# A nanobody on the helical face of GSK3B-interacting protein

The surface this nanobody covers is mostly the hydrophobic side of a helix near the target's C-terminus, together with a neighbouring loop and short helix bearing several tyrosines. The target is GSK3B-interacting protein from Cecidomyiini.

Target sequence: MSAIQNPNNGCDAINWPDEANAVINDIKSHVRQLFISTILPPTDLDIYLNCETLESKKCTIRLSNDGFQIVSNSFDKIEDLNGYPYETPYALLNELSPAYINSFGNELTNALFNLQRNEE

Starting nanobody (VHH): QVQLVESGGGLVQPGGSLRLSCAASGFTLSKFDASWVRQAPGEGFEWVSSIDTSGRAFDGDSAKGRFTTSRDDAKNTLYLQMSNLQPEDTGVYYCATLYFDGGRIVIHSWGQGTQVTVSS

Predicted structure:
């Protein structure tokens, strides 16, 4: 999933729980926990996810049309962190998780190695 | 026709600097994340640095504090500014464009590389 820009026709409002579940399925293997907050309710504009990185860092993430924004350094809270939204969950993980950064480099080099092996 | 062409490599003394360029043609660079990787003779690929579509760079261990990745999307060009080069930085430097599909890296395009040699 990437940055969400929806030229809304009025009948196709974003289902934020569905979007959140898609994100969870995409990146759950890269974190210790990722789940929809049951304390911070979704609205027509956003939904909140609780994330614990592989380093055991906890945060609350707001998912909206602005992308992914860290809104606190703990579960189920909104604080004034004045954070910049990330366009993708991968960009957010690159900021938060050294373990994810290390695996990114390995995956990239493996992908290039495989392309080199399969040259036609 | 989609193409990435690296340039700016050459022979440099230890402690020296080089600026590599990667010119994209046949596609719009701003739509993709981009990476620099390098390969010494007889070695595997090593991730150097990446930059996302919003201009945030993330560096591998070898690049931290010494190399700066940037993009000029108006010129459809990616740059790697290298400083304090050492003999272990010798190798062929490649740029690649990529995106994510289901949490996995997909290589969109990569170049033929430019040789960097650090020797006294």
């Amino acid at each position: 999933m990437s940055a969400i820009q929806n030229p809304n026709n009025g009948c196709d409002a974003i289902n934020w729980p569905d979007e959140a579940n898609a994100v969870i399925n995409d990146i759950k293997s890269h974190v210790r926990q990722l789940f929809i907050s049951t304390i911070l309710p979704p609205t027509d504009l956003d939904i909140y996810l609780n994330c614990e990185t592989l380093e055991s860092k906890k945060c609350t993430i707001r998912l909206s049309n602005d992308g992914f924004q860290i809104v606190s350094n703990s579960f189920d809270k909104i604080e004034d962190l004045n954070g910049y939204p990330y366009e993708t969950p991968y960009a957010l993980l690159n900021e938060l998780s050294p373990a994810y950064i290390n695996s990114f480099g390995n995956e990239l080099t493996n992908a290039l190695f495989n392309l080199q092996r399969n040259e036609e | 026709q989609v193409q990435l062409v690296e340039s700016g490599g050459g022979l440099v003394q230890p402690g020296g600097s080089l600026r590599l360029s990667c010119a994209a043609s046949g596609f719009t660079l701003s739509k993709f994340d981009a990476s620099w990787v390098r390969q010494a003779p007889g070695e595997g690929f090593e991730w150097v640095s990446s930059i996302d579509t919003s201009g945030r760079a993330f560096d591998g261990d070898s690049a931290k504090g010494r190399f700066t990745t940037s993009r000029d999307d108006a010129k459809n060009t990616l740059y790697l500014q290298m400083s304090n080069l050492q003999p272990e930085d010798t190798g062929v430097y490649y740029c690649a464009t990529l995106y994510f599909d289901g949490g996995r890296i997909v290589i969109h395009s990569w170049g033929q590389g430019t040789q960097v040699t650090v020797s006294s």

All structures and outcomes here are computed predictions, with no experimental measurement behind them. Numbering is sequential along each chain, not an antibody scheme, and every mutation is in the binder.

At the start, the binder's framework residues Val37, Phe45, Trp47 and Trp110 lie along the target helix from Ile101 to Gln116. CDR3 adds Phe100, Ile105 and Ile107. In CDR2, Ser50 meets target Phe104, Arg56 meets target Tyr84 and Tyr86, and Phe58 meets target Asn94.

## CDR2 and the tip of CDR3

Trial 1 combines p.Ser35Thr, p.Ser50Asp and p.Arg56Ser, and predicted binding is far weaker. In the starting design, Ser35 of CDR1 grazes target Phe104 and Leu108, Ser50 rests against that same phenylalanine, and Arg56 hydrogen-bonds to the backbone of target Pro85. The variant cannot be placed reliably. A carboxylate beside an aromatic ring and the loss of arginine's reach are both plausible costs.

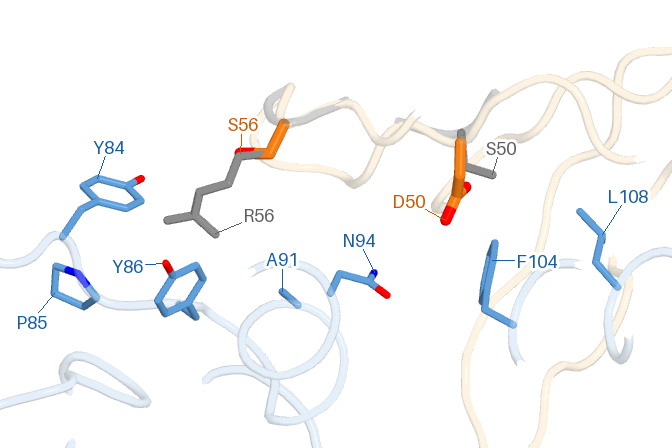
Mutations p.Arg56Ser and p.Ser50Asp are overlaid on the earlier pose near target Tyr84, Tyr86 and Phe104, with old side chains gray, new ones orange and target residues blue. The close-ups each come from a single predicted structure, whose polar contacts are dashed; a bond that most other predictions lack is treated as absent in the text.

Trial 2 makes p.Arg56Lys, p.Gly102Leu and p.Gly103His, and ranks far worse. Both CDR3 glycines lie close to target Asp26, and Gly103 also brushes target His30, Tyr90 and Glu107. No dependable complex emerges. Larger side chains may crowd this turn, though lysine's lack of a flat guanidinium group could also matter.

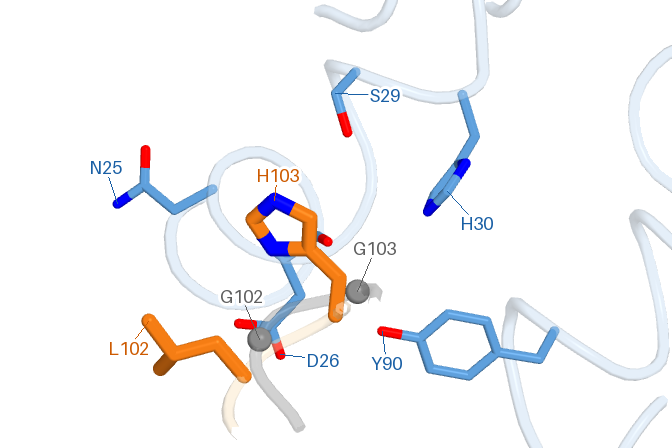
Mutations p.Gly103His and p.Gly102Leu appear with target Asp26, His30 and Tyr90.

With p.Arg56Lys, p.Phe100Tyr and p.Ile105Ala in trial 3, computed binding goes down. In the parent sequence, still the starting design, Phe100 sits against target Tyr90 and Phe104, while Ile105 covers target Phe104, Glu107 and Leu108. The new binding mode is uncertain, but alanine would remove much of that cover, and tyrosine would bring a hydroxyl into an aromatic cluster.

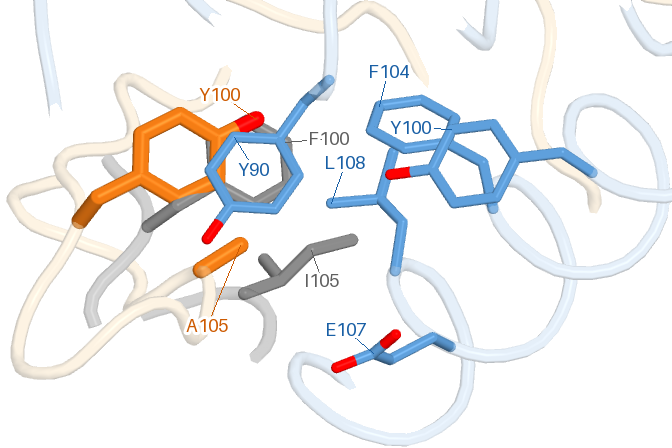
Mutations p.Phe100Tyr and p.Ile105Ala are overlaid on the earlier pose beside target Tyr90, Phe104 and Leu108.

Trial 4 is p.Gly103Trp alone, and predicted affinity falls sharply. Glycine's light contacts give way to a complex with no settled arrangement. The likely reading is that an indole cannot fit near target Asp26, His30 and Tyr90, or that the loop needs backbone angles that glycine adopts most easily.

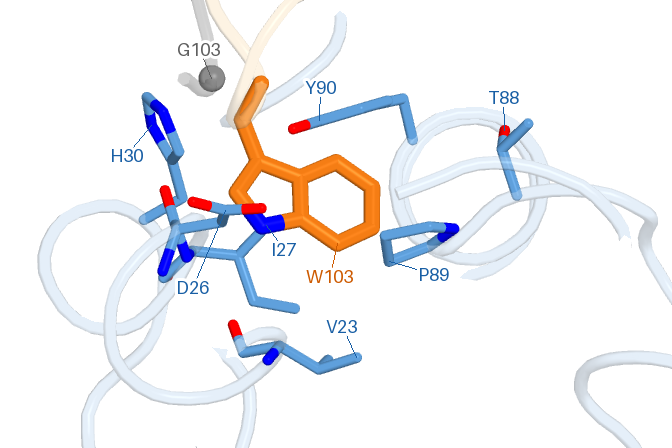
Mutation p.Gly103Trp is overlaid on the earlier pose among target Asp26, His30 and Tyr90.

Trial 5 brings p.Arg56Tyr, p.Asp59Asn and p.Gly103Ala, and ranks worse. Tyr56 contacts target Ala91 instead of the Tyr84 to Tyr86 loop, and binder Phe58 loses target Asn94. Ala103 now meets target Lys28 and shares a backbone hydrogen bond with target Asn25, while binder position 59 only skims target Ile101 either way. The binder appears to shift, gaining contacts that do not repay those lost.

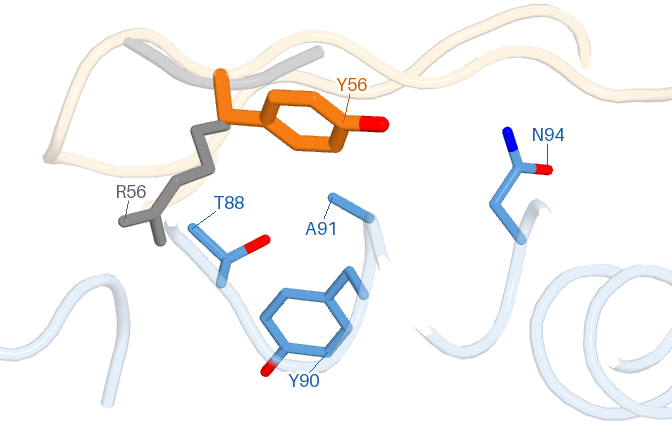
Mutation p.Arg56Tyr is shown near target Tyr90, Ala91 and Asn94, with the old binder overlaid on the new pose.

In trial 6, the p.Phe58Ser variant is predicted to bind much more weakly. The parent's ring lies against target Asn94, and without it the binder has no well-defined placement. Serine probably leaves too little surface to support this side of CDR2.

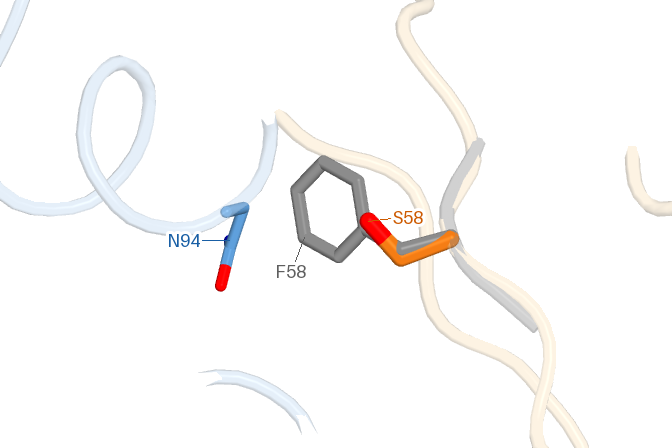
Mutation p.Phe58Ser is overlaid on the earlier pose beside target Asn94.

## The rim formed by the three loops

Trial 7 combines p.Ser30Arg, p.Asp101Tyr and p.Gly102Arg, and predicted binding is far stronger. Binder positions 30 and 101 make no lasting target contact before or after, and Arg102 only grazes target Asp26, as glycine does. These contacts do not explain the gain. The added positive charge may suit an acidic target, but no single mutation can be credited. All three enter the parent sequence.

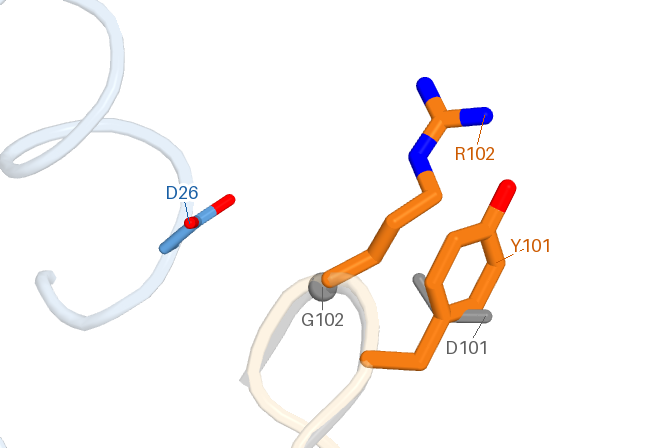
Mutations p.Gly102Arg and p.Asp101Tyr appear with target Asp26.

Trial 8 adds p.Arg56His to this new parent, and predicted affinity falls. Histidine forms a hydrogen bond to target Glu95 but gives up arginine's contacts with target Tyr84 and Tyr86. A long cationic side chain lying against aromatic rings seems worth more here than the new polar bond.

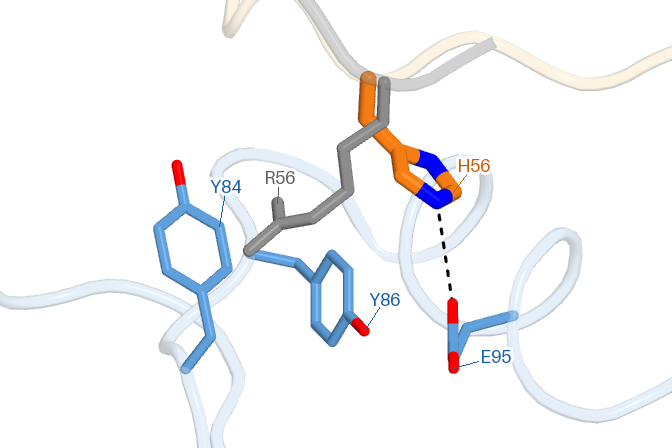
Mutation p.Arg56His is shown with target Tyr84, Tyr86 and Glu95.

Trial 9, with p.Ser35Glu, p.Ser50His and p.Gly103Val, ranks far worse. Both serines sit near target Phe104, and in the current parent the Gly103 backbone hydrogen-bonds to target Tyr90. The variant's position is unresolved. Charge and bulk could disturb the packing around the target's phenylalanine, and branched valine could distort the CDR3 turn.

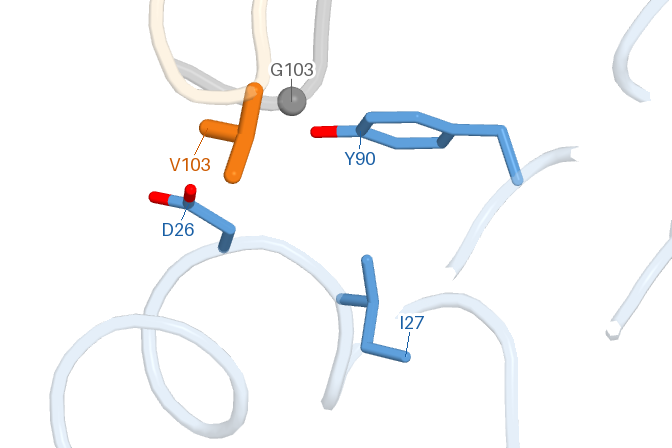
Mutation p.Gly103Val is overlaid on the earlier pose near target Asp26, Ile27 and Tyr90.

Trial 10 makes p.Lys31Gly in CDR1, and computed binding goes up. Neither residue holds a steady contact with the target, so the effect is presumably indirect, perhaps through the shape of the loop. Gly31 joins the parent sequence.

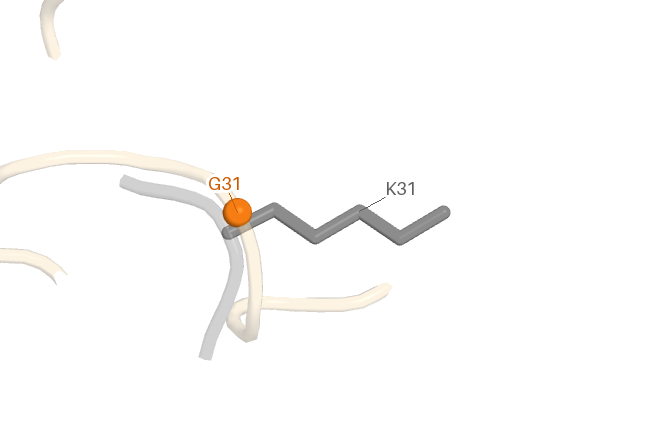
Mutation p.Lys31Gly is shown with no target residue close enough to draw.

## CDR3 against the hydrophobic helix

With p.Ile105Leu in trial 11, predicted binding is much weaker. Leucine keeps the contacts with target Phe104, Glu107 and Leu108, including the backbone hydrogen bond to that glutamate. Binder Ser35 and Leu98 even gain packing against target Leu108 and Phe104, respectively. The contacts do not account for the loss, although isoleucine's branching next to the backbone may help hold the loop's shape.

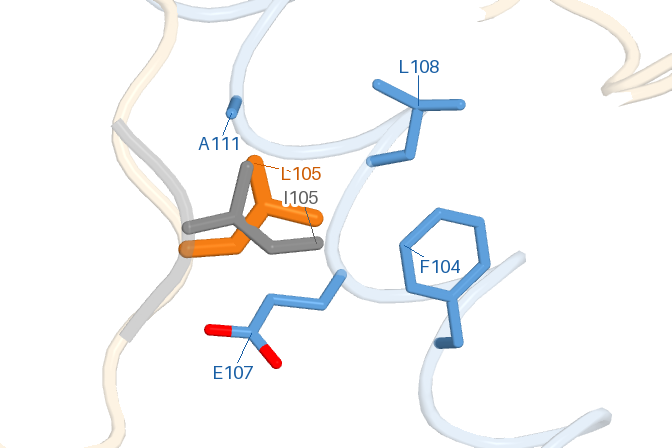
Mutation p.Ile105Leu appears against target Phe104, Glu107, Leu108 and Ala111.

Trial 12 introduces p.Thr53Gln, p.Phe100Ile and p.Gly103Thr, and computed binding drops steeply. In the parent, Thr53 of CDR2 hydrogen-bonds to target Glu87, Phe100 touches target Tyr90 and Phe104, and the Gly103 backbone bonds to that tyrosine. With no trustworthy structure for the variant, a displaced polar group, a missing ring and a crowded turn all remain candidates.

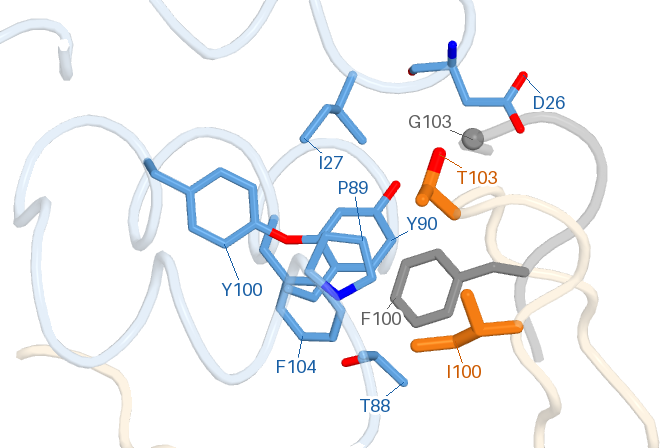
Mutations p.Gly103Thr and p.Phe100Ile are shown with target Asp26, Tyr90 and Phe104.

Trial 13 carries p.Ser35Ile, p.Phe100Lys and p.Arg102Lys, and ranks far worse. Its docking is uncertain. In the parent, Ser35 touches the helix only lightly and Arg102 just reaches target Asp26 and Tyr90, whereas Phe100 sits firmly against two target rings. Replacing it with a flexible, charged chain is the natural suspect, though the trial does not isolate that change.

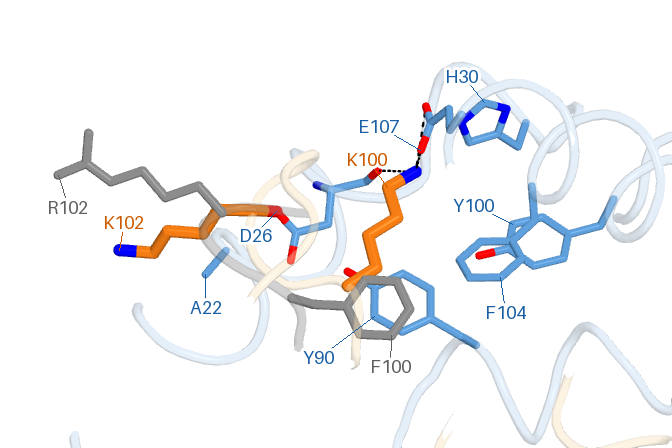
Mutations p.Phe100Lys and p.Arg102Lys appear near target Asp26, Tyr90 and Phe104.

For p.Ser54Thr, p.Phe58Met and p.Ile105Tyr in trial 14, predicted affinity falls a long way. The parent's Ser54 hydrogen-bonds to target Glu87, and its Phe58 now meets target Phe104 as well as Asn94. No clear bound arrangement results. Methionine lacks the ring's flat face, and tyrosine may be too large for isoleucine's place on the helix.

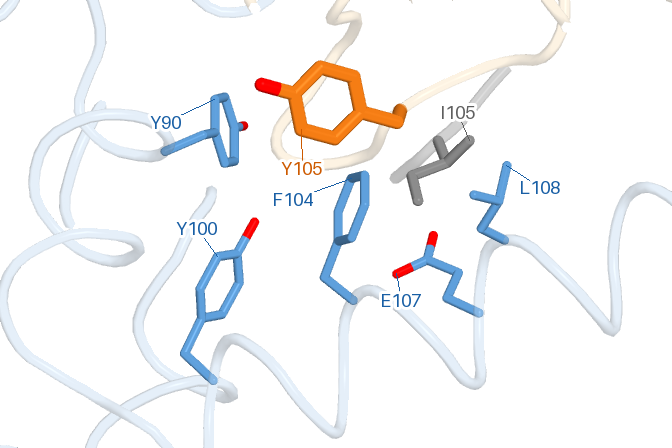
Mutation p.Ile105Tyr is overlaid on the earlier pose by target Phe104, Glu107 and Leu108.

Trial 15 makes p.Tyr99Thr, p.Tyr101Phe and p.Ile105Thr, and the variant is predicted to bind far more weakly. Its contacts cannot be assigned reliably. Of the three parent residues, only Ile105 steadily touches the target. Threonine keeps its branching but is smaller and polar, probably a poor match for target Phe104 and Leu108. The other mutations might also alter CDR3's shape.

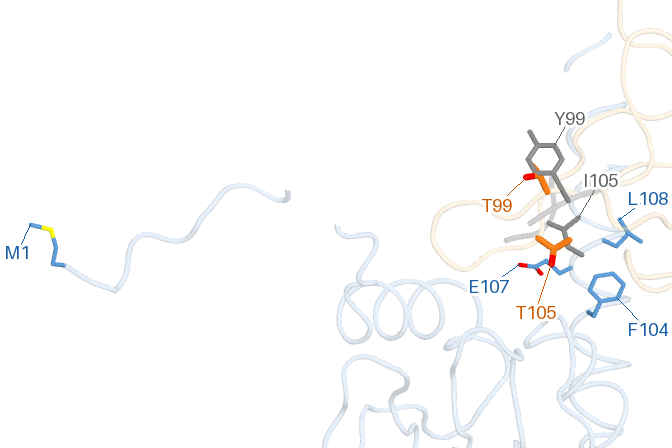
Mutations p.Ile105Thr and p.Tyr99Thr are shown with target Phe104, Glu107 and Leu108.

Trial 16 is p.Ile105Phe alone, and it ranks far worse. Where isoleucine nestles against target Phe104, Glu107 and Leu108, phenylalanine yields no convincing complex. Together with the leucine result, this suggests that hydrophobicity is insufficient and that side-chain shape matters.

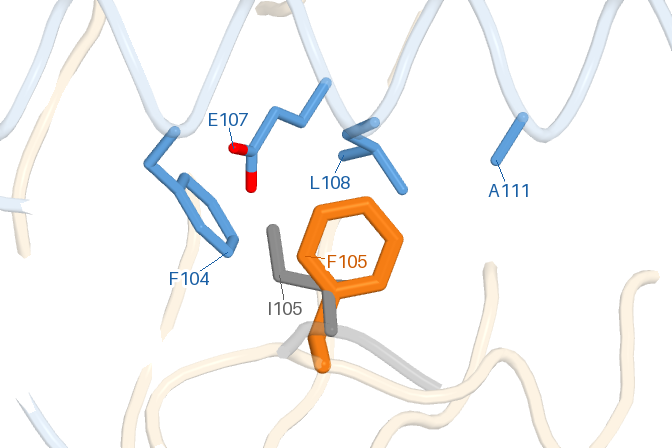
Mutation p.Ile105Phe appears beside target Phe104, Glu107, Leu108 and Ala111.

## CDR1 and CDR2 around target Phe104

Trial 17 combines p.Asp33Glu, p.Ser54Gly and p.Ala57Ser, and predicted affinity rises. Asp33 has no persistent target contact, but Glu33, one methylene longer, reaches target Phe104. Gly54 keeps a hydrogen bond to target Glu87, made through its backbone, and binder position 57 stays out of steady contact. The extra reach may help, although the effects cannot be separated. All three pass into the parent sequence.

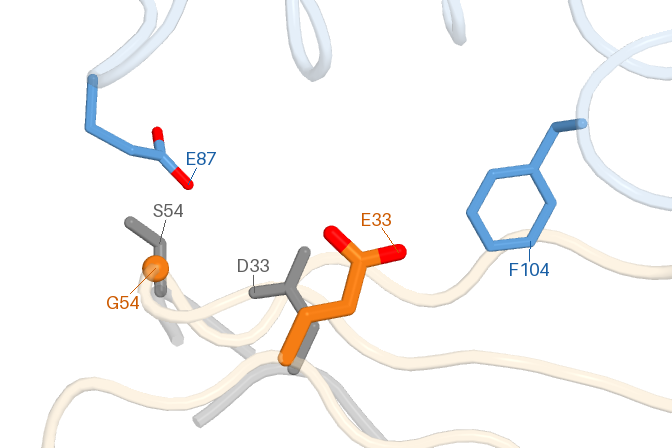
Mutations p.Ser54Gly and p.Asp33Glu are shown with target Glu87 and Phe104.

Trial 18 makes p.Glu33Met, and computed binding goes down sharply. Both side chains lie against target Phe104, so that contact does not explain the difference. Glutamate's carboxylate may favor the ring's slightly positive edge or help organize the surrounding loops in a way methionine cannot.

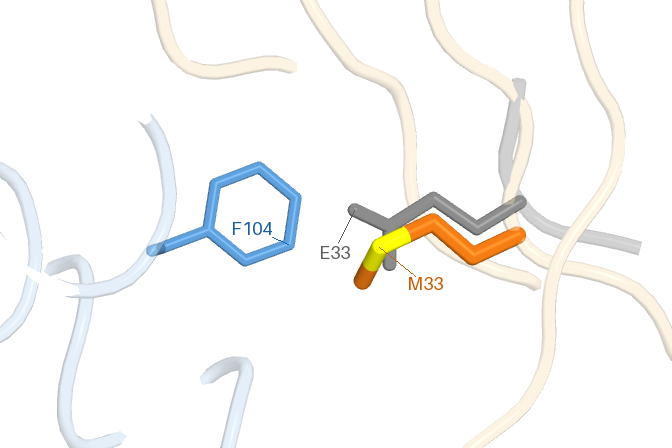
Mutation p.Glu33Met appears next to target Phe104.

With p.Phe58Tyr in trial 19, predicted binding is weaker. The ring keeps target Asn94 but trades target Ile101 and Phe104 for Ala91, and binder Glu33 also loses its contact with target Phe104. The added hydroxyl plausibly steers the ring away from the hydrophobic patch.

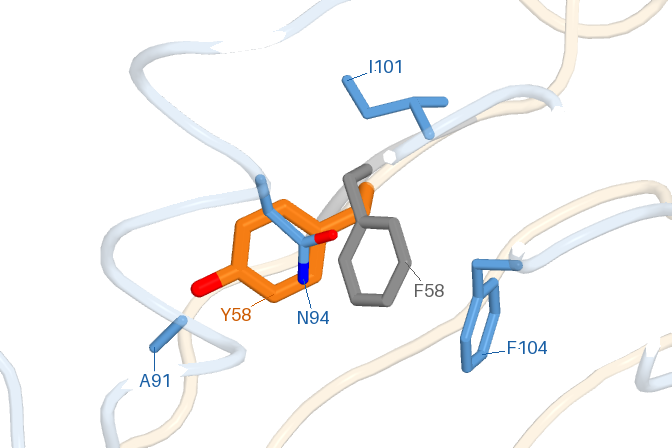
Mutation p.Phe58Tyr is shown among target Ala91, Asn94, Ile101 and Phe104.

## The whole interface

The best design is the one from trial 17, which ranks far better than the start and has a confidently modelled interface. It carries p.Ser30Arg, p.Lys31Gly, p.Asp33Glu, p.Ser54Gly, p.Ala57Ser, p.Asp101Tyr and p.Gly102Arg.

Final sequence: QVQLVESGGGLVQPGGSLRLSCAASGFTLRGFEASWVRQAPGEGFEWVSSIDTGGRSFDGDSAKGRFTTSRDDAKNTLYLQMSNLQPEDTGVYYCATLYFYRGRIVIHSWGQGTQVTVSS

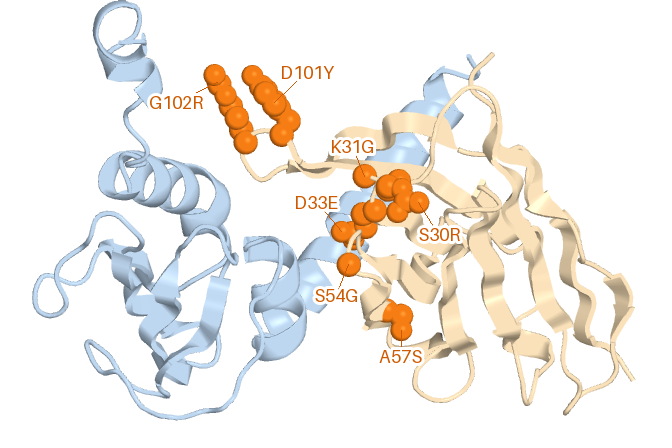
The final complex shows the target in pale blue and the binder in pale orange, with side chains that differ from the start as orange spheres.

The predictions favor a binder that covers the target's hydrophobic helix and closely surrounds its Phe104. Binder Val37, Phe45, Trp47, Ile107 and Trp110 supply much of that cover, although no trial varies them. Single mutations make the clearest case for isoleucine at binder position 105, phenylalanine at 58, glutamate over methionine at 33, arginine at 56 beside target Tyr86, and glycine at 103, whose backbone bonds to target His30 and Tyr90 in the final model. Support for the binder's aromatic Phe100 and small Ser35 and Ser50 comes only from combined mutations.

The predicted gains arise around this core, at positions with few or no starting contacts, and they accompany a more positive CDR3 and new glycines in CDR1 and CDR2. The changes to avoid, on these predictions, are bulk at binder position 103, shorter residues at 56, smaller or more polar replacements for the contacting phenylalanines, and even conservative-looking swaps at 105.